Target, shikimate kinase from Candidatus Amesbacteria (possibly a single domain): MKHTKPKIILFGPPAVGKTHIGKLLAKESGLTFYDGDNEMTPHERGLVSRGQWDDKNRQTLLTRMAQTINQLDSNSPKGVVISVALTRQWMREFLNDQCGPLNFVLVRSSLLNNELENLVSTRHHEGHPITVESFRKFTSQFESPAIPHLTLDNPQDENQEHILKDRIHQLMKQLSITD

Starting design, a 94-residue minibinder: NDFLEFLERGDLEGARRYLAMLLLGGDEDQYDESDPSSRAKLELVREIADKGLSAEELYSIHVNWLVYKSNVQDEDGSVSREKLEAFAESVRSR

Folding the sequences together gives this model.
């Protein structure tokens, strides 16, 4: 059925604007937006910051996230969009096995890597928790997708907000979302 | 322990504590009531417990919180006291 309500996963490396895109897509389409990072407990965030975050922890988190996604799907008549990094290929496969079928959308930044690092640094000085060091680490860990997916290129430029919105509408057509 | 595992066992107190951990970042006993942000979250958990909610209702509140937070949080991931209190009121009025 090509008209089943969507379960959209916006995934990608850090700082590419997944959450911003998820909110915008939800606003334009009526989908329920859920930031998958909010599933992480403060204890788990501590493990990440101390370099103790491993695949066992990732699977525990994804198990809870899948339960949340299944509940949201039941309660969301138009569908759901989730933002979450899914750094490893096995994580994407695991999530799809637990709460699929999922519509995967890789979010990429149009910024050059040094421009993106500057953005991360600026946001950190404004209170965002991600450092340039952690950005580099998580970006280097991001595995190329080996699953079917769509791609959304984010200009990450205030002067190009209309371009991003147009790309959001093109994505909605590709996913068969009206409104 | 997973929230759904507590619910499946019928351990409502465990489910409530797990929800508190997810919302508050720890056990109720670990929060400093003099800190306004901690106090608002702790008051919400206590009000949820006082309603005598079923395990299914507790999980529903947890999921609604995750969605609410996703849509109202500031760039640093925090939720203002005003927005926390609005969520608490929505729980009270169910």
């Amino acid at each position: 059925m090509k008209h089943t309500k969507p379960k959209i996963i916006l995934f990608g490396p850090p700082a590419v604007g997944k959450t911003h895109i998820g909110k915008l897509l939800a606003k334009e389409s009526g989908l329920t937006f859920y930031d998958g990072d909010n599933e992480m407990t403060p204890h788990e965030r501590g493990l990440v910051s101390r370099g103790q975050w491993d695949d066992k922890n990732r699977q525990t988190l994804l198990t809870r996230m899948a339960q949340t996604i299944n509940q949201l799907d039941s309660n969301s008549p138009k569908g759901v969009v989730i933002s979450v990094a899914l750094t490893r290929q096995w994580m994407r496969e695991f999530l799809n096995d637990q709460c699929g079928p999922l519509n995967f959308v890789l979010v990429r930044s149009s910024l050059l890597n040094n421009e993106l690092e500057n953005l991360v640094s600026t946001r950190h000085h404004e209170g965002h928790p991600i450092t340039v060091e952690s950005f580099r680490k998580f970006t280097s860990q991001f595995e190329s997708p080996a699953i079917p997916h769509l791609t959304l290129d984010n200009p990450q430029d205030e002067n190009q907000e209309h371009i991003l919105k147009d790309r959001i509408h093109q994505l909605m057509k590709q996913l068969s979302i009206t409104d | 322990n997973d929230f759904l595992e507590f619910l499946e066992r019928g351990d409502l107190e465990g489910a409530r504590r797990y929800l508190a951990m997810l919302l508050l970042g720890g056990d109720e006993d670990q929060y400093d009531e003099s800190d306004p942000s901690s106090r608002a979250k702790l008051e919400l958990v206590r009000e949820i417990a006082d309603k005598g909610l079923s395990a299914e209702e507790l999980y529903s509140i947890h999921v609604n919180w995750l969605v609410y937070k996703s849509n109202v949080q500031d760039e640093d991931g925090s939720v203002s006291r005003e927005k926390l209190e609005a969520f608490a009121e929505s729980v009270r009025s169910r």

The site on the target comprised a strand running from Thr32 to Asp35, the stretch after it around Asn38, and a helix bearing Gln67, Thr68, Gln71 and Leu72. The binder met it mainly through helix 4, from Tyr59 to Asn71, and the loop that followed. All structures and binding effects here were computed, so however plausible, they remain unmeasured predictions. Each mutant was built on and compared with the best design so far, called the template.

## Leu53 to Ala

With Leu53 to Ala in place, the binder was predicted to outbind the starting design. This loop position had no stable contact with the target before or after the swap, so the contacts did not explain the gain. The mutant became the template.

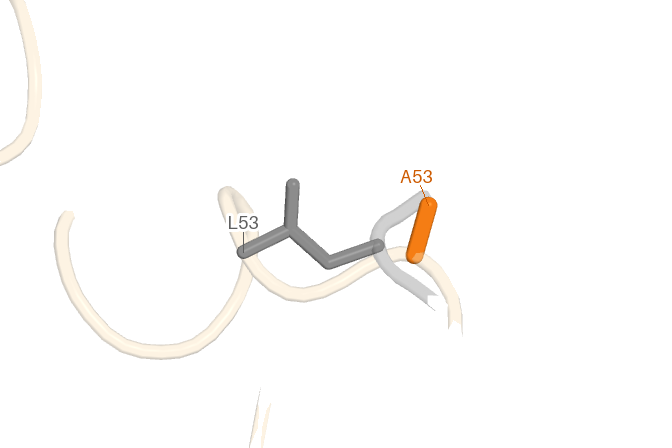
Leu53 to Ala, with no target residue near enough to draw; close-ups show old side chains in gray, new ones in orange and target residues in blue. Throughout, dashed lines are the polar contacts of just the one model drawn; the text goes by what most predictions agree on, which may be fewer bonds.

## Lys69 to Ala

What Lys69 to Ala did, basically, was cut predicted binding sharply. In helix 4, the lysine had lain against the target's Asn38 and hydrogen-bonded to it. Alanine has neither the reach nor a donor group, which may be why the mutant had no reliable pose.

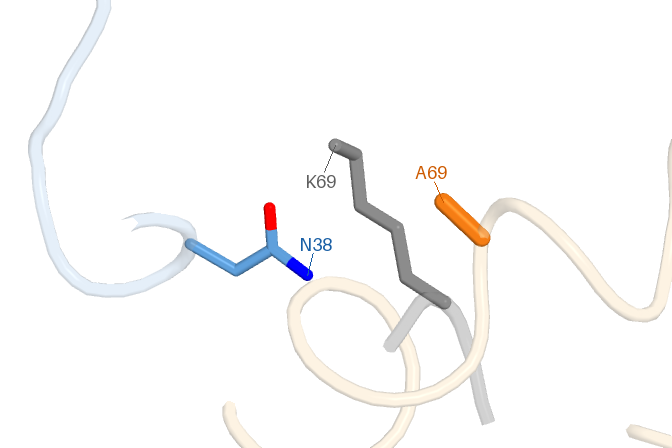
Lys69 to Ala, overlaid on the template's pose, beside target Asn38.

## Leu66 to Glu, Glu75 to Thr

When Leu66 to Glu and Glu75 to Thr were made, predicted binding went far down, and the binder's placement became uncertain. Leu66, in helix 4, had rested on the target's Tyr34, Asn38 and Glu39, while the loop residue Glu75 only grazed target His128. An acid near Glu39 could be repelled, but either swap might have been responsible.

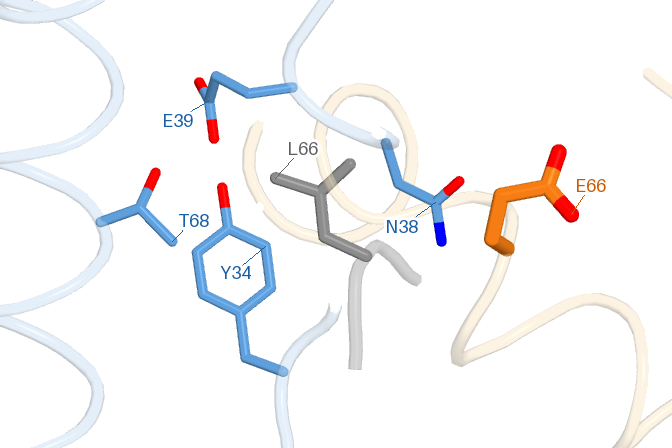
Leu66 to Glu, overlaid on the template's pose, with target Tyr34, Asn38, Glu39 and Thr68.

## Leu66 to Tyr, Glu75 to Tyr

With Leu66 to Tyr and Glu75 to Tyr, the binder was expected to underperform the template badly. No dependable complex emerged. An aromatic ring may have been too bulky for the leucine's place against target Tyr34, although the second swap again confounded the result.

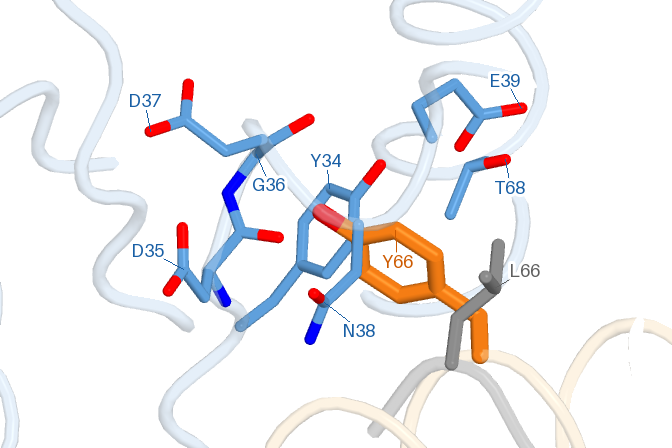
Leu66 to Tyr, overlaid on the template's pose, with target residues including Tyr34, Asn38 and Glu39.

## Val63 to Phe

The effect of Val63 to Phe was a large drop in modelled binding. The valine had fitted against Thr68, Gln71 and Leu72 on the target helix, and the mutant could not be placed with confidence. Phenylalanine is also hydrophobic, so size and shape were the likelier problem.

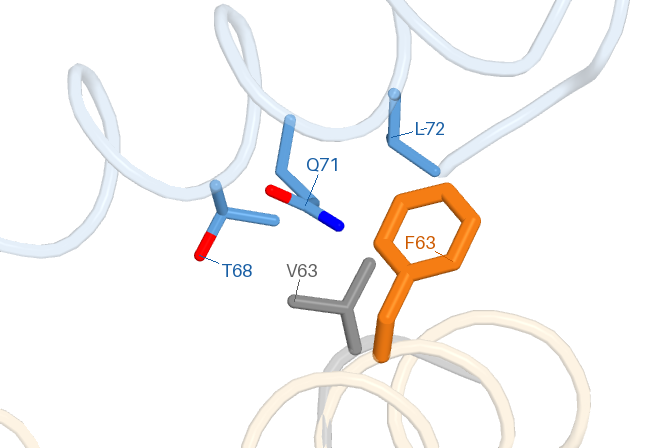
Val63 to Phe, overlaid on the template's pose, with target Thr68, Gln71 and Leu72.

## Tyr59 to Lys, Gln73 to Arg

On swapping Tyr59 to Lys and Gln73 to Arg, predicted binding fell steeply, leaving no trustworthy pose. Tyr59 had hydrogen-bonded to the target backbone at Gln67 and Thr68 and leaned on Gln67 and Gln71. Gln73, just past helix 4, had hydrogen-bonded to target Asp35 and Asn38. Long, flexible cations may have failed to reproduce either geometry.

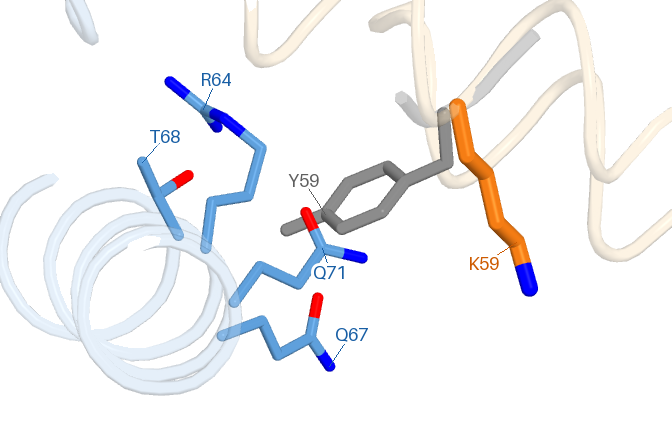
Tyr59 to Lys, with target Arg64, Gln67, Thr68 and Gln71.

## Val63 to Ala, Leu66 to Ile

Carrying Val63 to Ala and Leu66 to Ile, the binder was predicted to fall far short of the template. Its position on the target was unresolved. Alanine would offer less surface to target Leu72, and isoleucine, branching nearer the backbone, would meet Tyr34 differently. Staying nonpolar at both positions was not enough.

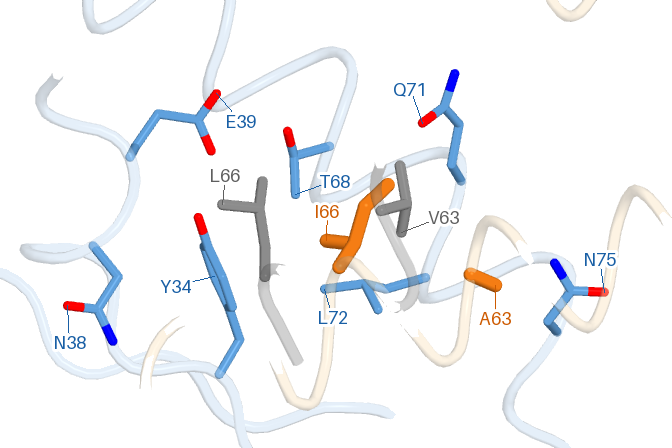
Val63 to Ala and Leu66 to Ile, with target residues including Tyr34, Asn38, Gln71 and Leu72.

## Val63 to Asp, Ser70 to Gln

What Val63 to Asp and Ser70 to Gln did was greatly reduce predicted binding, with no settled pose. Ser70 had nestled against target Phe33, Tyr34 and Asp35, hydrogen-bonding to the Asp35 backbone and to Asn38. Glutamine may not have fitted there, and aspartate would put a charge beside the target's hydrophobic Leu72. Either could have sufficed.

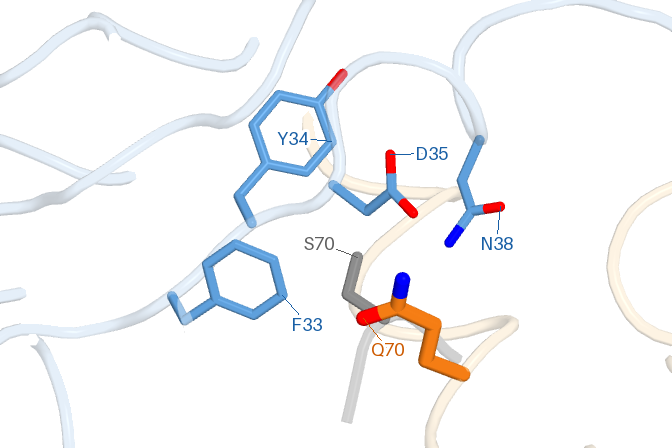
Ser70 to Gln, overlaid on the template's pose, with target Phe33, Tyr34, Asp35 and Asn38.

## Leu66 to Lys, Gln73 to Arg

When Leu66 to Lys and Gln73 to Arg were introduced, modelled binding went down heavily. Positive charges might seem to suit the target's nearby Glu39 and Asp35, but no convincing complex formed. Any attraction apparently failed to make up for the leucine's packing, the glutamine's hydrogen bonds, or both.

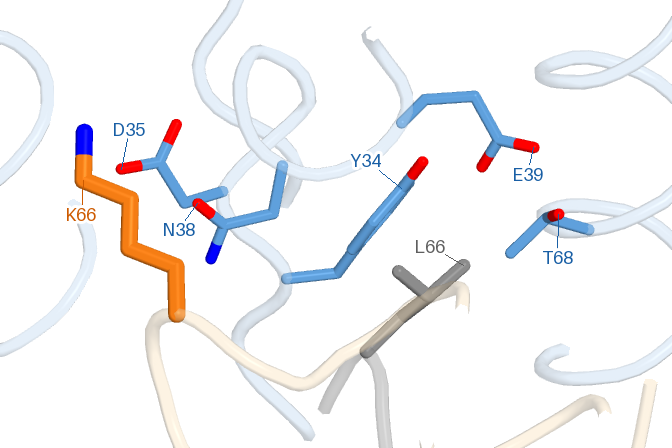
Leu66 to Lys, overlaid on the template's pose, with target residues including Tyr34, Asp35 and Glu39.

## Lys69 to His

With Lys69 to His in place, the binder was predicted to trail the template by a wide margin, and its pose was unreliable. Histidine can hydrogen-bond, but it is shorter, stiffer and mostly neutral. Taken with the alanine mutant, this suggested that the contact with target Asn38 needed lysine's reach or charge.

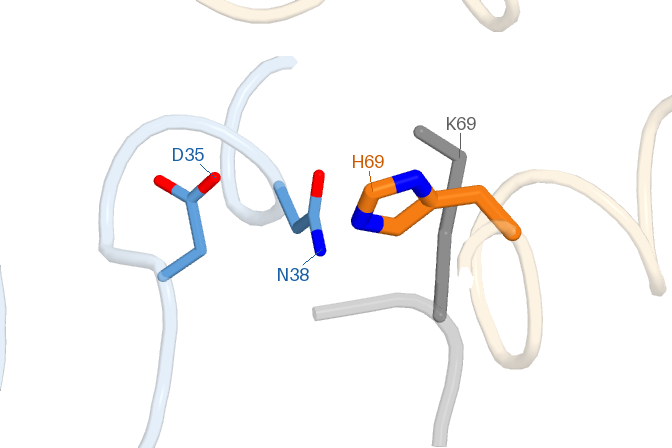
Lys69 to His, with target Asp35 and Asn38.

## Leu66 to Ala, Asn71 to Gln

Together, Leu66 to Ala and Asn71 to Gln lowered computed binding drastically and left the docking in doubt. The binder's Asn71 had hydrogen-bonded to the backbone of target Phe33. One extra methylene could have misplaced that amide, while alanine would have given up much of the packing on Tyr34.

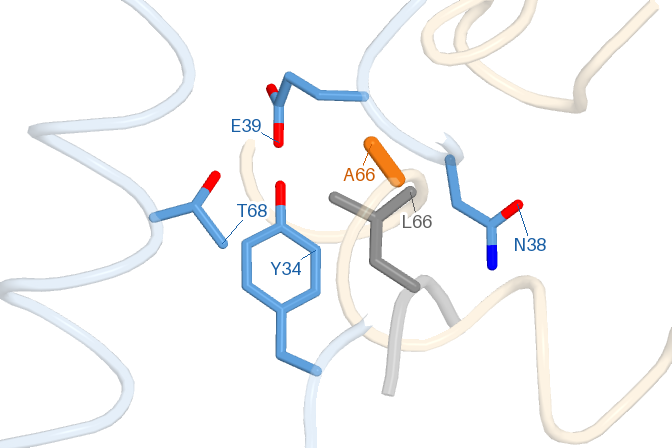
Leu66 to Ala, overlaid on the template's pose, with target Tyr34, Asn38, Glu39 and Thr68.

## Tyr59 to His, Asn71 to Met

Once Tyr59 to His and Asn71 to Met were made, predicted binding plunged, and no credible pose remained. Both original side chains had hydrogen-bonded to the target backbone. Histidine falls short of a tyrosine hydroxyl's reach and methionine lacks asparagine's amide, so either anchor might have been the costly loss.

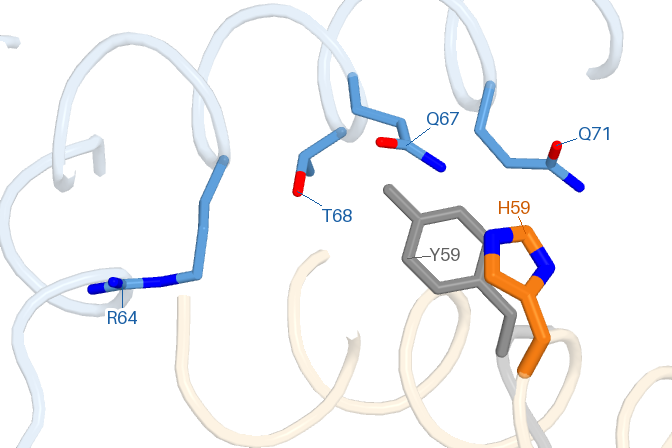
Tyr59 to His, overlaid on the template's pose, with target Arg64, Gln67, Thr68 and Gln71.

## Val67 to Ile

With Val67 to Ile, the binder was expected to bind far less well than the template. In helix 4, the valine had touched target Thr32 and Leu72, and isoleucine kept only Leu72. The binder also lost Tyr59's hydrogen bond to the Gln67 backbone and Val63's contact with Leu72. One added carbon seemed enough to shift the helix.

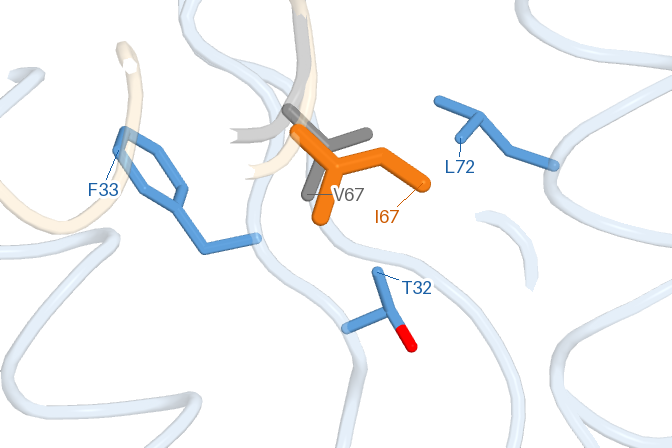
Val67 to Ile, with target Thr32, Phe33 and Leu72.

## Glu75 to Leu

What Glu75 to Leu did was weaken predicted binding severely, leaving the pose undetermined. The glutamate's faint contact with target His128 did not explain so large an effect. The result also meant that the earlier Leu66 and Glu75 double mutants could have suffered from position 75 alone.

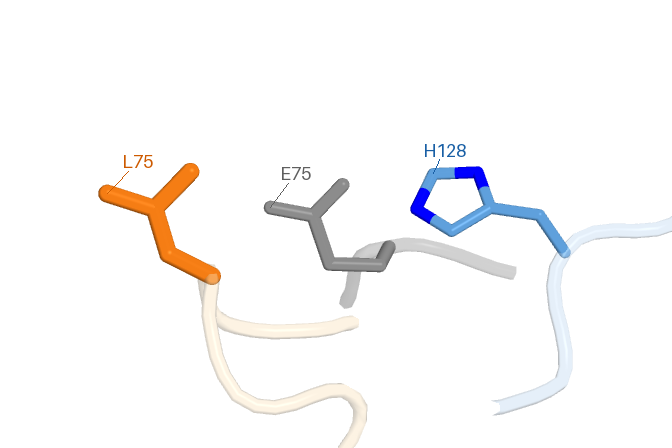
Glu75 to Leu, overlaid on the template's pose, beside target His128.

## Val67 to Ala

When Val67 to Ala was made, predicted binding dropped a long way, with no well-defined pose. Alanine probably left a gap against target Thr32 and Leu72. Since isoleucine had also fared poorly, the spot appeared closely sized for valine.

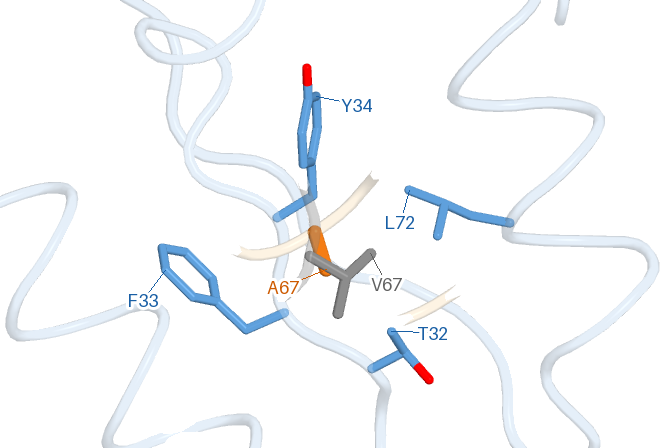
Val67 to Ala, with target Thr32, Phe33, Tyr34 and Leu72.

## Tyr59 to Leu, Leu66 to Tyr

With Tyr59 to Leu and Leu66 to Tyr, the binder was modelled as much weaker than the template and could not be reliably placed. Leucine's side chain cannot hydrogen-bond to the target backbone at Gln67 and Thr68, and the new tyrosine may have crowded target Tyr34 and Asn38. Their contributions could not be separated.

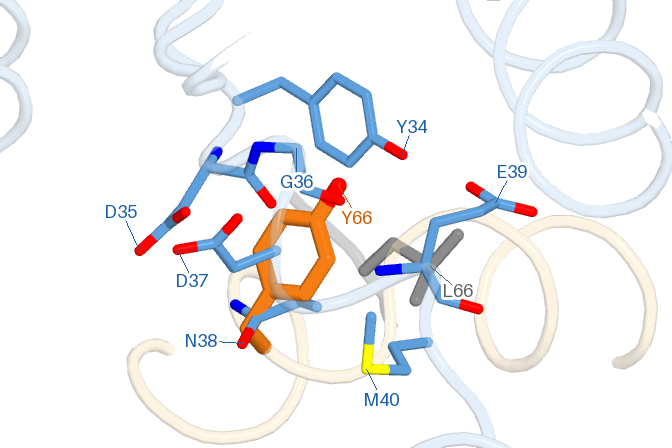
Leu66 to Tyr, overlaid on the template's pose, with target residues including Tyr34, Asn38 and Glu39.

## Ser60 to Asp, Lys83 to Asp

What Ser60 to Asp and Lys83 to Asp did was boost predicted binding. Neither position, in helices 4 and 5 respectively, had a lasting target contact before or after. New contacts appeared elsewhere: the binder's Asp2 packed against target Arg64, Tyr18 hydrogen-bonded to that arginine, and Met21 met target Thr41. The added negative charge may have indirectly favored this seating, but neither swap could be credited alone. The mutant became the template, retaining Ala53.

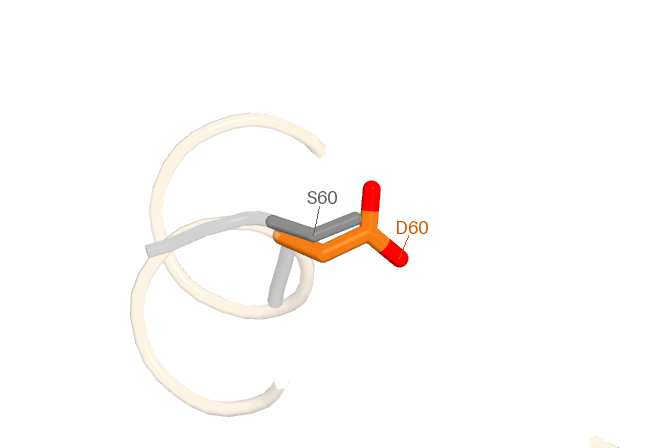
Ser60 to Asp, with no target residue near enough to draw.

## Glu75 to Asp, Asp76 to Tyr

When Glu75 to Asp and Asp76 to Tyr were made, predicted binding went down. In the template, Glu75 had a backbone hydrogen bond to target His128, which Asp75 merely brushed. Asp76 had hardly reached His128 and Pro129, whereas Tyr76 lay against Glu126, Gly127 and His128. However, the binder lost Tyr18's bond to Arg64 and the packing of Tyr18 and Met21 on Thr41. The new loop contacts may have come at the expense of helix 2, and the template was kept.

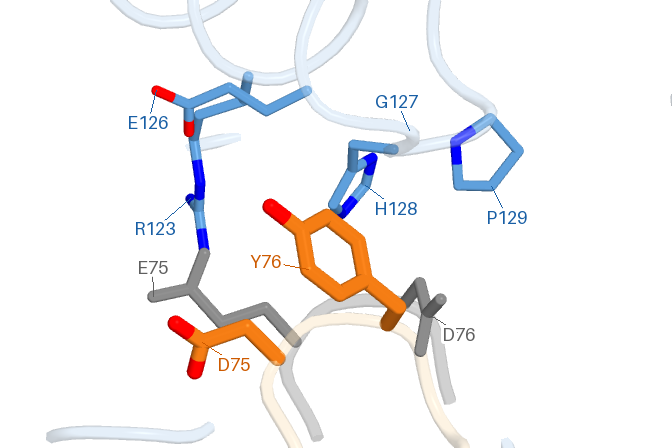
Glu75 to Asp and Asp76 to Tyr, with target Arg123, Glu126, Gly127, His128 and Pro129.

## The best design and what the target wanted

The best design carried Leu53 to Ala, Ser60 to Asp and Lys83 to Asp. It was predicted to bind far better than the start, with a confidently modelled interface.

Final sequence: NDFLEFLERGDLEGARRYLAMLLLGGDEDQYDESDPSSRAKLELVREIADKGASAEELYDIHVNWLVYKSNVQDEDGSVSREDLEAFAESVRSR

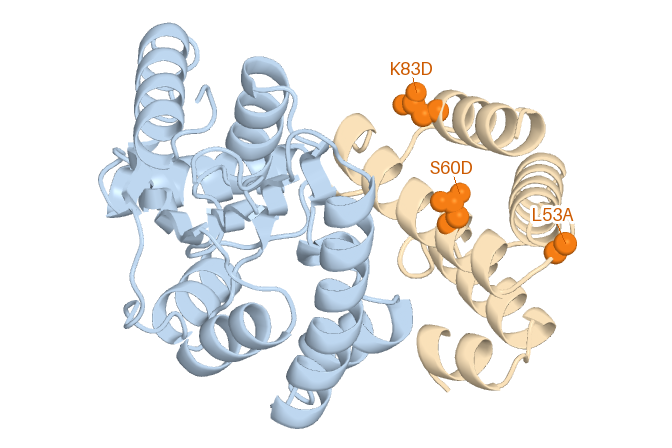
The final complex, with the target in pale blue, the binder in pale orange and side chains that differ from the start as orange spheres.

The predictions favored a closely fitted helix 4, with compact hydrophobic side chains at its center: Val63 and Val67 against target Leu72, and Leu66 against Tyr34. Around them, they favored polar groups of the right length: Tyr59 and Asn71 to the target backbone, Ser70 and Gln73 to Asp35 and Asn38, and Lys69 to Asn38. Single swaps supported Val63, Val67, Lys69 and the loop's Glu75. The case for the others was weaker, resting on contacts and double mutants.

The best model also engaged target Arg64, through an Asp2 salt bridge and a Tyr18 hydrogen bond, and covered Thr41 with Tyr18, Met21 and Leu22. The predictions argued against resizing the central side chains, adding charge among them, or replacing the hydrogen-bonding residues or Glu75. The only predicted gains came from swaps away from direct contact, which left the helix 4 binding face intact.